Designing a minibinder against a Gene product 88 domain-containing protein

The target was a bacterial Gene product 88 domain-containing protein, and the sequence used may represent just one domain of it.

Target sequence: MKLNDLPRTEFTRKKLLTIGADSKTVKGEKFGYLTGIQYLSPFNISGVNLCPFAEVAKCHHDCLFFAGRGRMNATQSARLKKTIYYLENRTYFFDNLCLDIEAVIRKAERENLTPVIRLNGTSDILWERQSFMRAGIEYRNIFESFPNVQFYDYTKDAKNRDKLPANYDLTFSLSGAHGFARFNALALSKGMRAAAVFRDRLPVEFMGRKVINGDESDLRFLDDKNVIIGLKAKGRARHDKTGFVFDI

Starting binder, 69 residues: MRRLVRFLYQNSHYLSPEVQEKIRRLQEMAERGASDEELQKELAKIIMEADEENAAIIWRLIIAFIRAQ

The two are predicted to dock like this:
Amino acid sequence: MKLNDLPRTEFTRKKLLTIGADSKTVKGEKFGYLTGIQYLSPFNISGVNLCPFAEVAKCHHDCLFFAGRGRMNATQSARLKKTIYYLENRTYFFDNLCLDIEAVIRKAERENLTPVIRLNGTSDILWERQSFMRAGIEYRNIFESFPNVQFYDYTKDAKNRDKLPANYDLTFSLSGAHGFARFNALALSKGMRAAAVFRDRLPVEFMGRKVINGDESDLRFLDDKNVIIGLKAKGRARHDKTGFVFDI
Amino acid sequence: MRRLVRFLYQNSHYLSPEVQEKIRRLQEMAERGASDEELQKELAKIIMEADEENAAIIWRLIIAFIRAQ
Repeated sequence: MKLNDLPRTEFTRKKLLTIGADSKTVKGEKFGYLTGIQYLSPFNISGVNLCPFAEVAKCHHDCLFFAGRGRMNATQSARLKKTIYYLENRTYFFDNLCLDIEAVIRKAERENLTPVIRLNGTSDILWERQSFMRAGIEYRNIFESFPNVQFYDYTKDAKNRDKLPANYDLTFSLSGAHGFARFNALALSKGMRAAAVFRDRLPVEFMGRKVINGDESDLRFLDDKNVIIGLKAKGRARHDKTGFVFDI
Repeated sequence: MRRLVRFLYQNSHYLSPEVQEKIRRLQEMAERGASDEELQKELAKIIMEADEENAAIIWRLIIAFIRAQ
């Protein structure tokens, strides 16, 4: 049994949202928004689903879990722990998420900012399908429980995200990777706002849509639907060999 | 979009006969004055309906066009 396994005899508050520490959230404050972002572990990243869940459960076992953890930095370990809460103790997960959202709201009010939440910092979960209990009331999803808070995310899943709550905005993340062409086309055919990462420069136009510079802020819900959000590759993405980055 | 569609048509020999015909019809739409939005929607439909190989070829041609600008 792992030292980090739940349940424990004493509830320990677990912060799920990151507020105000990175360049994306600082940029958003220039436009009057305070952004809270949830970072979970990206289990075999796919634009389609969170699989294989069974493989992650096996990595929960003593030698594989601790061996991977021994090679992970503190950030990676914290994200894995949050992911384990999501998978194995949904009541604690959503209780803490609600407390964190409330904290972002209070901080935004004190600072005369508008709160905004991004739930899929490093995941692509269908949050609109995740029901939960809050103070004895069942909500169909977190957006129903916080109807006056704006939520947004990037997604690679254009197939399963129809009829979103009014306060949850999605931007499709295009990929130049081999085999992703039809998923890109599906998203565009549904009229989804899309974003693309370009290695060196932003083209003026992409797929008949104006390319706008997305490096100023991360506030995609303010952008028109019929655009391509252009992002210049930074850091390791400049050397991407997967094809995800468009090479213009 | 009109220039992109013309480029795709001029380079459609890399595509299957079925997809070539769809690109030809797309070029006809462009010649008749279809809007950029109409052309984008039709091109997206062609890509979505194509097999994986042809869809990937179309995307590679789109990137080649943009690089040549």

The site centred on a target helix running from about A181 to S189, flanked by loops around H178, P203 to G208 and F246 to I248. The binder met it mainly with its third and fourth helices. Below, residues numbered up to 69 are the binder's, and all higher numbers are the target's.

Every structure and every verdict on binding here came from computation, with nothing measured in the lab. Each mutant was built on and compared with the baseline, meaning the best design up to that point.

1. A56->L. The alanine, in helix 4, rested against target H178. Predicted affinity decreased, and the starting design remained the baseline. The mutant could not be placed reliably on the target, leaving no new contacts to interpret. A branched hydrocarbon may have been a poor match for the polar histidine.

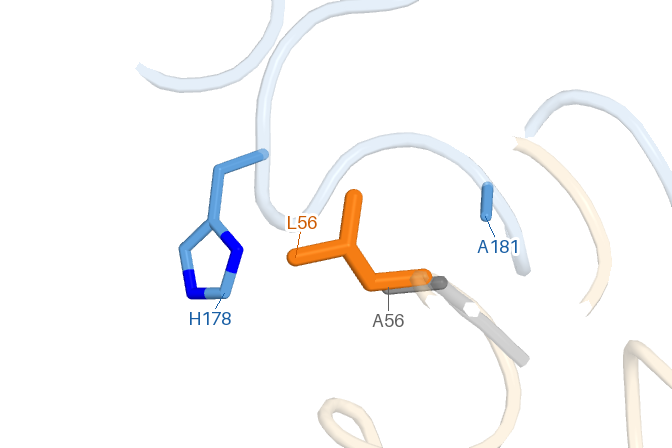
The A56->L swap, with the old side chain in gray, the new one in orange, and target H178 and A181 in blue. The close-ups each come from a single predicted structure, whose polar contacts are dashed; the text goes by what most predictions agree on, which may be fewer bonds.

2. M1->Q. The binder's N-terminal methionine lay against target M207 and G208. This swap was predicted to impair binding and was dropped. No trustworthy bound arrangement emerged, but a polar amide was plausibly less suited than methionine to covering the greasy M207 side chain.

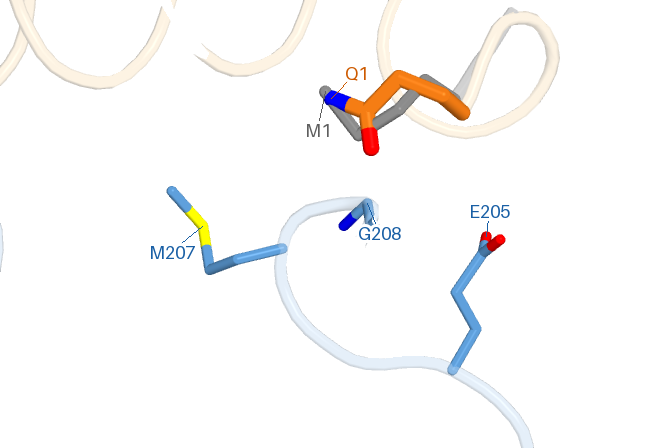
M1->Q near target E205, M207 and G208, with the mutant overlaid on the earlier design's pose.

3. D36->H + R67->P. In helix 3, D36 sat near target E205, another negative charge. In helix 4, R67 formed a salt bridge with target D247, hydrogen-bonded to its backbone and touched I248. Together the swaps were expected to hurt, so neither was kept. The modelled complex was too uncertain to read. Proline could have disturbed the helix and sacrificed the D247 interactions, outweighing any relief of charge repulsion, although this mutant could not separate the two effects.

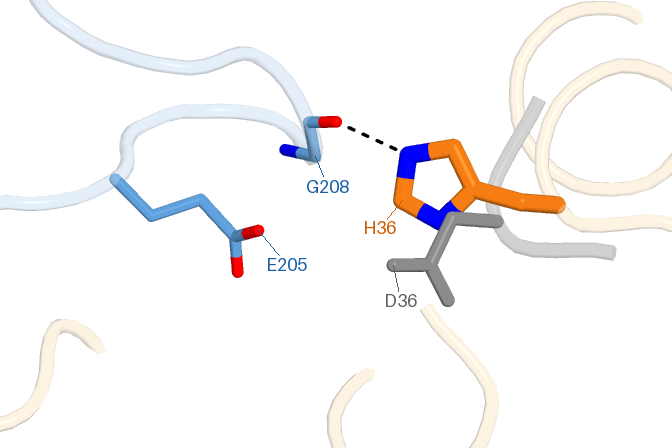
The D36->H swap, shown with target E205 and G208.

4. I66->H. Near the end of helix 4, the isoleucine made nonpolar contact with target P203, F206 and I248. Predicted affinity increased, and this mutant became the baseline. Histidine stayed against F206 and I248 while adding hydrogen bonds to the backbone of E205 and M207. Elsewhere, binder E52 lost contact with G179, and I63 with F206. The ring probably suited this spot because it could both pack and satisfy polar groups along the loop's backbone.

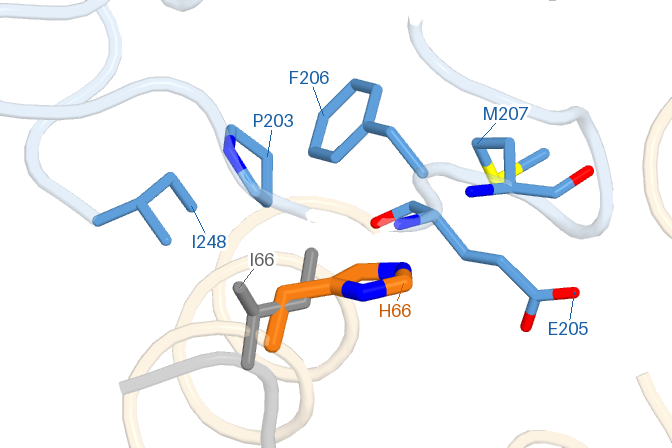
I66->H among target P203, E205, F206, M207 and I248.

5. L4->V. This helix 1 leucine only grazed target M207. Shortening it was expected to hurt, and leucine stayed. Valine made no consistent contact with the target. So marginal a contact hardly explained the result; valine's lower helix propensity or altered packing within the binder may have contributed.

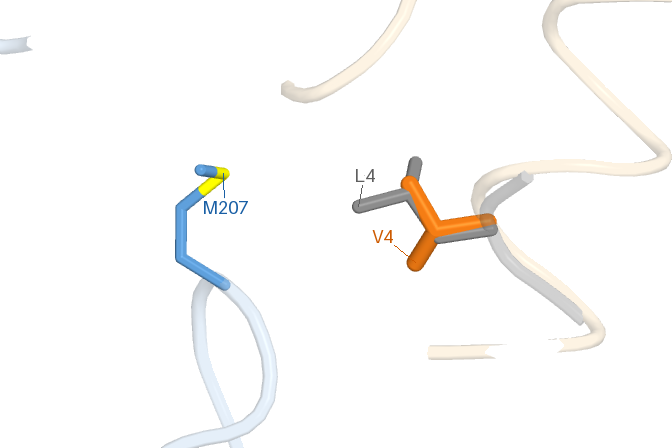
The L4->V swap, shown with target M207.

6. I47->K. From helix 3, the isoleucine leaned on R182 and A185 of the target helix. Predicted affinity decreased sharply, and the swap was discarded. There was no dependable model of the complex. A likely explanation was that lysine replaced compact hydrophobic packing with a positive charge, poorly hydrated at the interface and close to the positive R182.

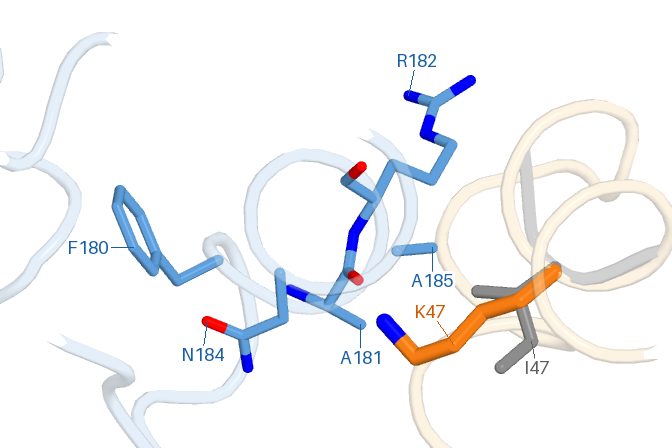
I47->K with target F180, A181, R182, N184 and A185, the mutant superimposed on the earlier design's pose.

7. R67->P. In the current baseline, the arginine hydrogen-bonded to the backbone of target D247 and touched I248. On its own, proline was predicted to impair binding severely, and the baseline stood. Again the binder found no convincing position. Proline lacks both the amide hydrogen that continues a helix and arginine's long, charged side chain, and either loss could have mattered.

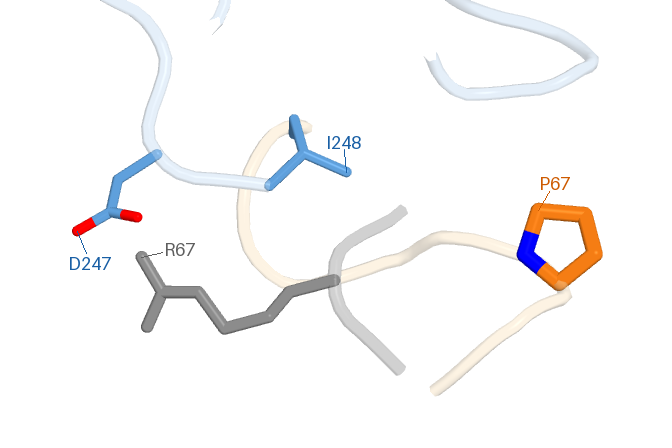
R67->P beside target D247 and I248, with the mutant laid over the earlier design's pose.

8. M48->I + A56->D. The helix 3 methionine covered target A185, L186 and S189, while A56 touched H178. Predicted affinity increased greatly, and both swaps were carried forward. I48 retained A185 and L186, D56 added a hydrogen bond to H178 while staying against it, and binder E52 regained G179. Aspartate may have given the histidine a polar partner that leucine could not, and isoleucine may have fitted the target helix more compactly. Neither swap was tested alone, so the credit belonged to the pair.

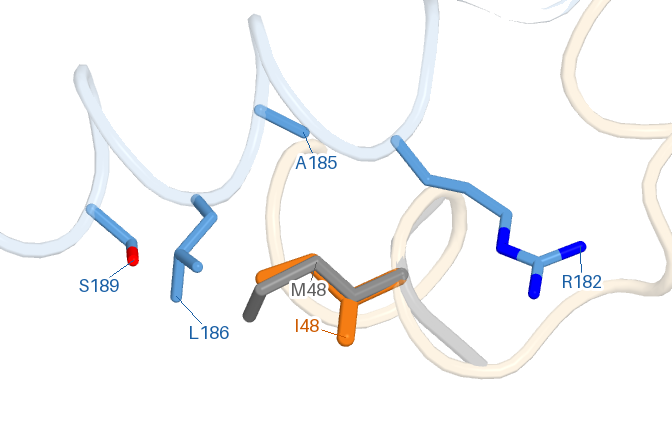
The M48->I swap, shown with target R182, A185, L186 and S189.

9. Q40->V. This helix 3 glutamine hydrogen-bonded to the backbone of target M207. The swap was expected to help and joined the baseline. Valine gave up that bond and settled against target L188, while binder L43 lost its contact with M207 and A55 its contact with R182. Covering a hydrophobic leucine was perhaps worth more than a hydrogen bond from a flexible side chain, though the contacts alone did not make the gain obvious.

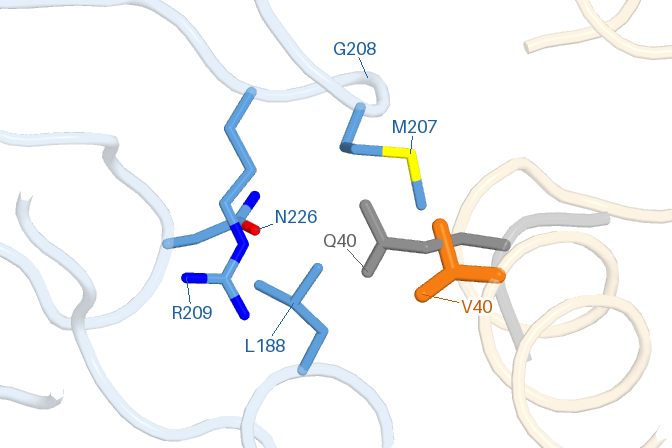
Q40->V with target L188, M207, G208, R209 and N226.

10. H66->F. The histidine bonded to the backbone of target E205 and M207 and lay against F206 and I248. With phenylalanine, predicted affinity decreased, so histidine was retained. The new ring touched those same residues without any hydrogen bonds, and binder I62 picked up F206. Since histidine had now outranked both isoleucine and phenylalanine, its polar nitrogens seemed to offer something that hydrophobic bulk did not.

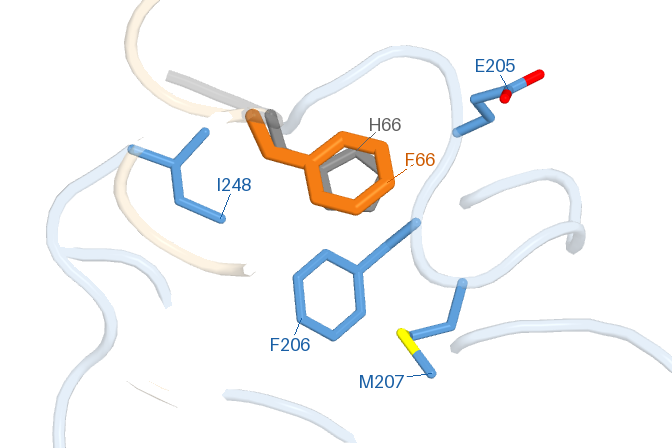
H66->F among target E205, F206, M207 and I248.

11. R67->Y. The arginine still reached the backbone of target D247 with a hydrogen bond and rested on I248. Tyrosine was predicted to impair binding and was not adopted. It preserved only the I248 contact. The cost could have come from the missing bond, the missing positive charge near D247, or the stiffer ring.

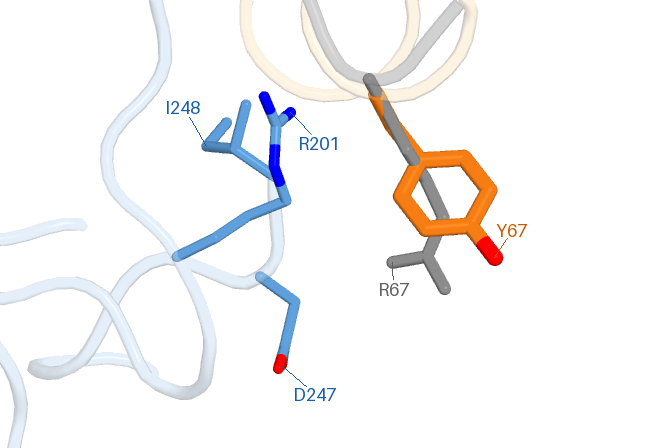
The R67->Y swap, shown with target R201, D247 and I248.

12. R67->K. This swap replaced the same arginine, with its D247 backbone bond and I248 contact. Predicted affinity was essentially unchanged, and the baseline kept arginine. Like tyrosine, lysine touched I248 and lacked the hydrogen bond. That suggested the bond itself was dispensable, and that a flexible, positively charged side chain near the acidic D247 mattered more.

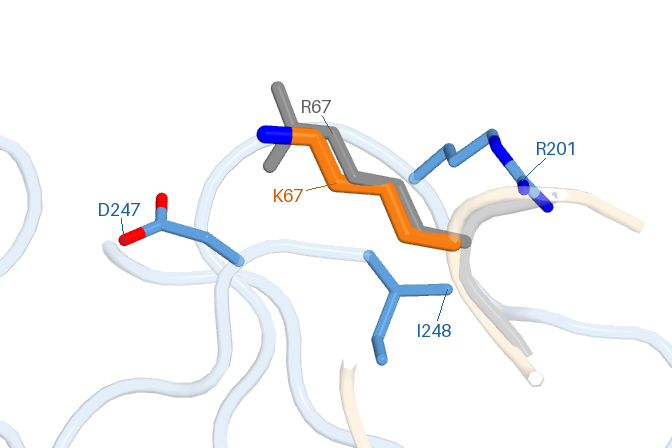
The R67->K swap, shown with target R201, D247 and I248.

13. I62->F. The isoleucine, in helix 4, sat against target M207. Phenylalanine was expected to hurt badly and was left behind. It still touched M207, while binder I63 gained F206 and I248 and V40 lost L188. These contacts did not account for so large a drop, although the bigger ring may have shifted how the helices sat on the target.

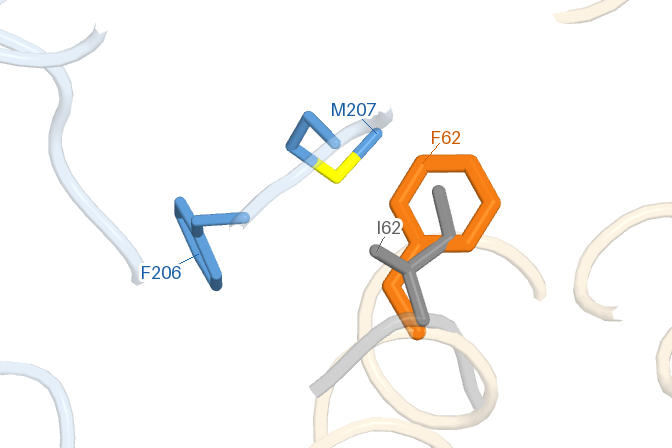
I62->F next to target F206 and M207.

14. A44->L. This small helix 3 residue touched target A185 and S189. Enlarging it was predicted to improve binding, making this mutant the baseline. Leucine held those contacts and extended to L188 and M207. Binder L43 returned to M207, A55 returned to R182, and I62 gained F206. In exchange, V40 lost L188, H66 lost its bond to the M207 backbone, and R67 lost I248. Leucine probably filled spare room between the target helix and the M207 loop.

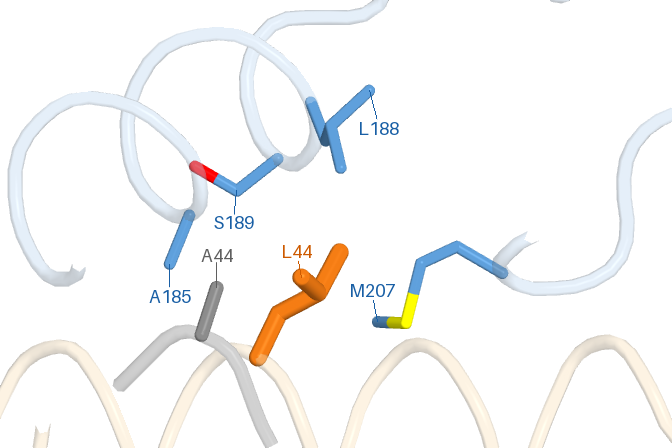
A44->L among target A185, L188, S189 and M207.

15. E52->S. Early in helix 4, the glutamate lay against target G179. The swap was expected to make little difference, so glutamate remained. Serine only brushed G179 and R182, while binder D56 gained a hydrogen bond to the G179 backbone. The changes may have cancelled out, or this position may simply have contributed little.

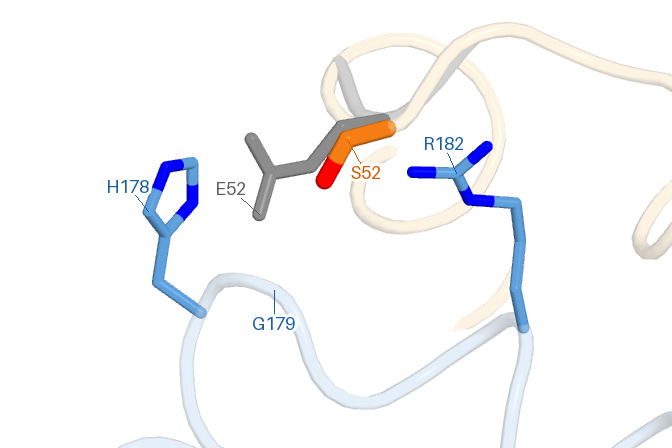
E52->S near target H178, G179 and R182.

The best design overall was mutant 14, carrying Q40->V + A44->L + M48->I + A56->D + I66->H. Its predicted affinity was far higher than that of the start, and its interface was modelled with confidence.

Final sequence: MRRLVRFLYQNSHYLSPEVQEKIRRLQEMAERGASDEELVKELLKIIIEADEENADIIWRLIIAFHRAQ

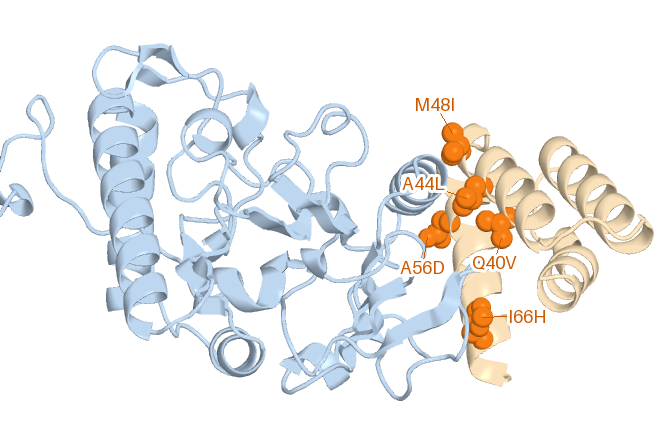
The whole final complex, with the target in pale blue, the binder in pale orange and the side chains that differ from the start as orange spheres.

The predictions favored a hydrophobic centre spanning the target helix and the F206 and M207 loop. On helix 3, that meant leucine at 44 bridging the two, isoleucine at 47 against A181, R182 and A185, and isoleucine at 48 against A185 and L186. Binder M1, L43 and I62 gathered around M207. W59 touched A181, N184, F206, M207 and F246, but it was never swapped, so its importance rested on the model alone. Valine was preferred to glutamine at 40, though its L188 contact did not persist.

Around that centre, the predictions favored polar side chains matched to the loops. Aspartate at 56, introduced along with I48, paired with H178. Histidine was the best residue tried at 66, although in the final model it lay on F206 and I248 with a backbone hydrogen bond to R201 in place of its earlier bonds. Position 67 suited arginine or lysine, and the final arginine formed salt bridges with D200 and D247.

The swaps to avoid, by the same predictions, were above all lysine at 47, phenylalanine at 62 and proline at 67. Smaller penalties came with glutamine at 1, valine at 4, leucine at 56, phenylalanine at 66 and tyrosine at 67.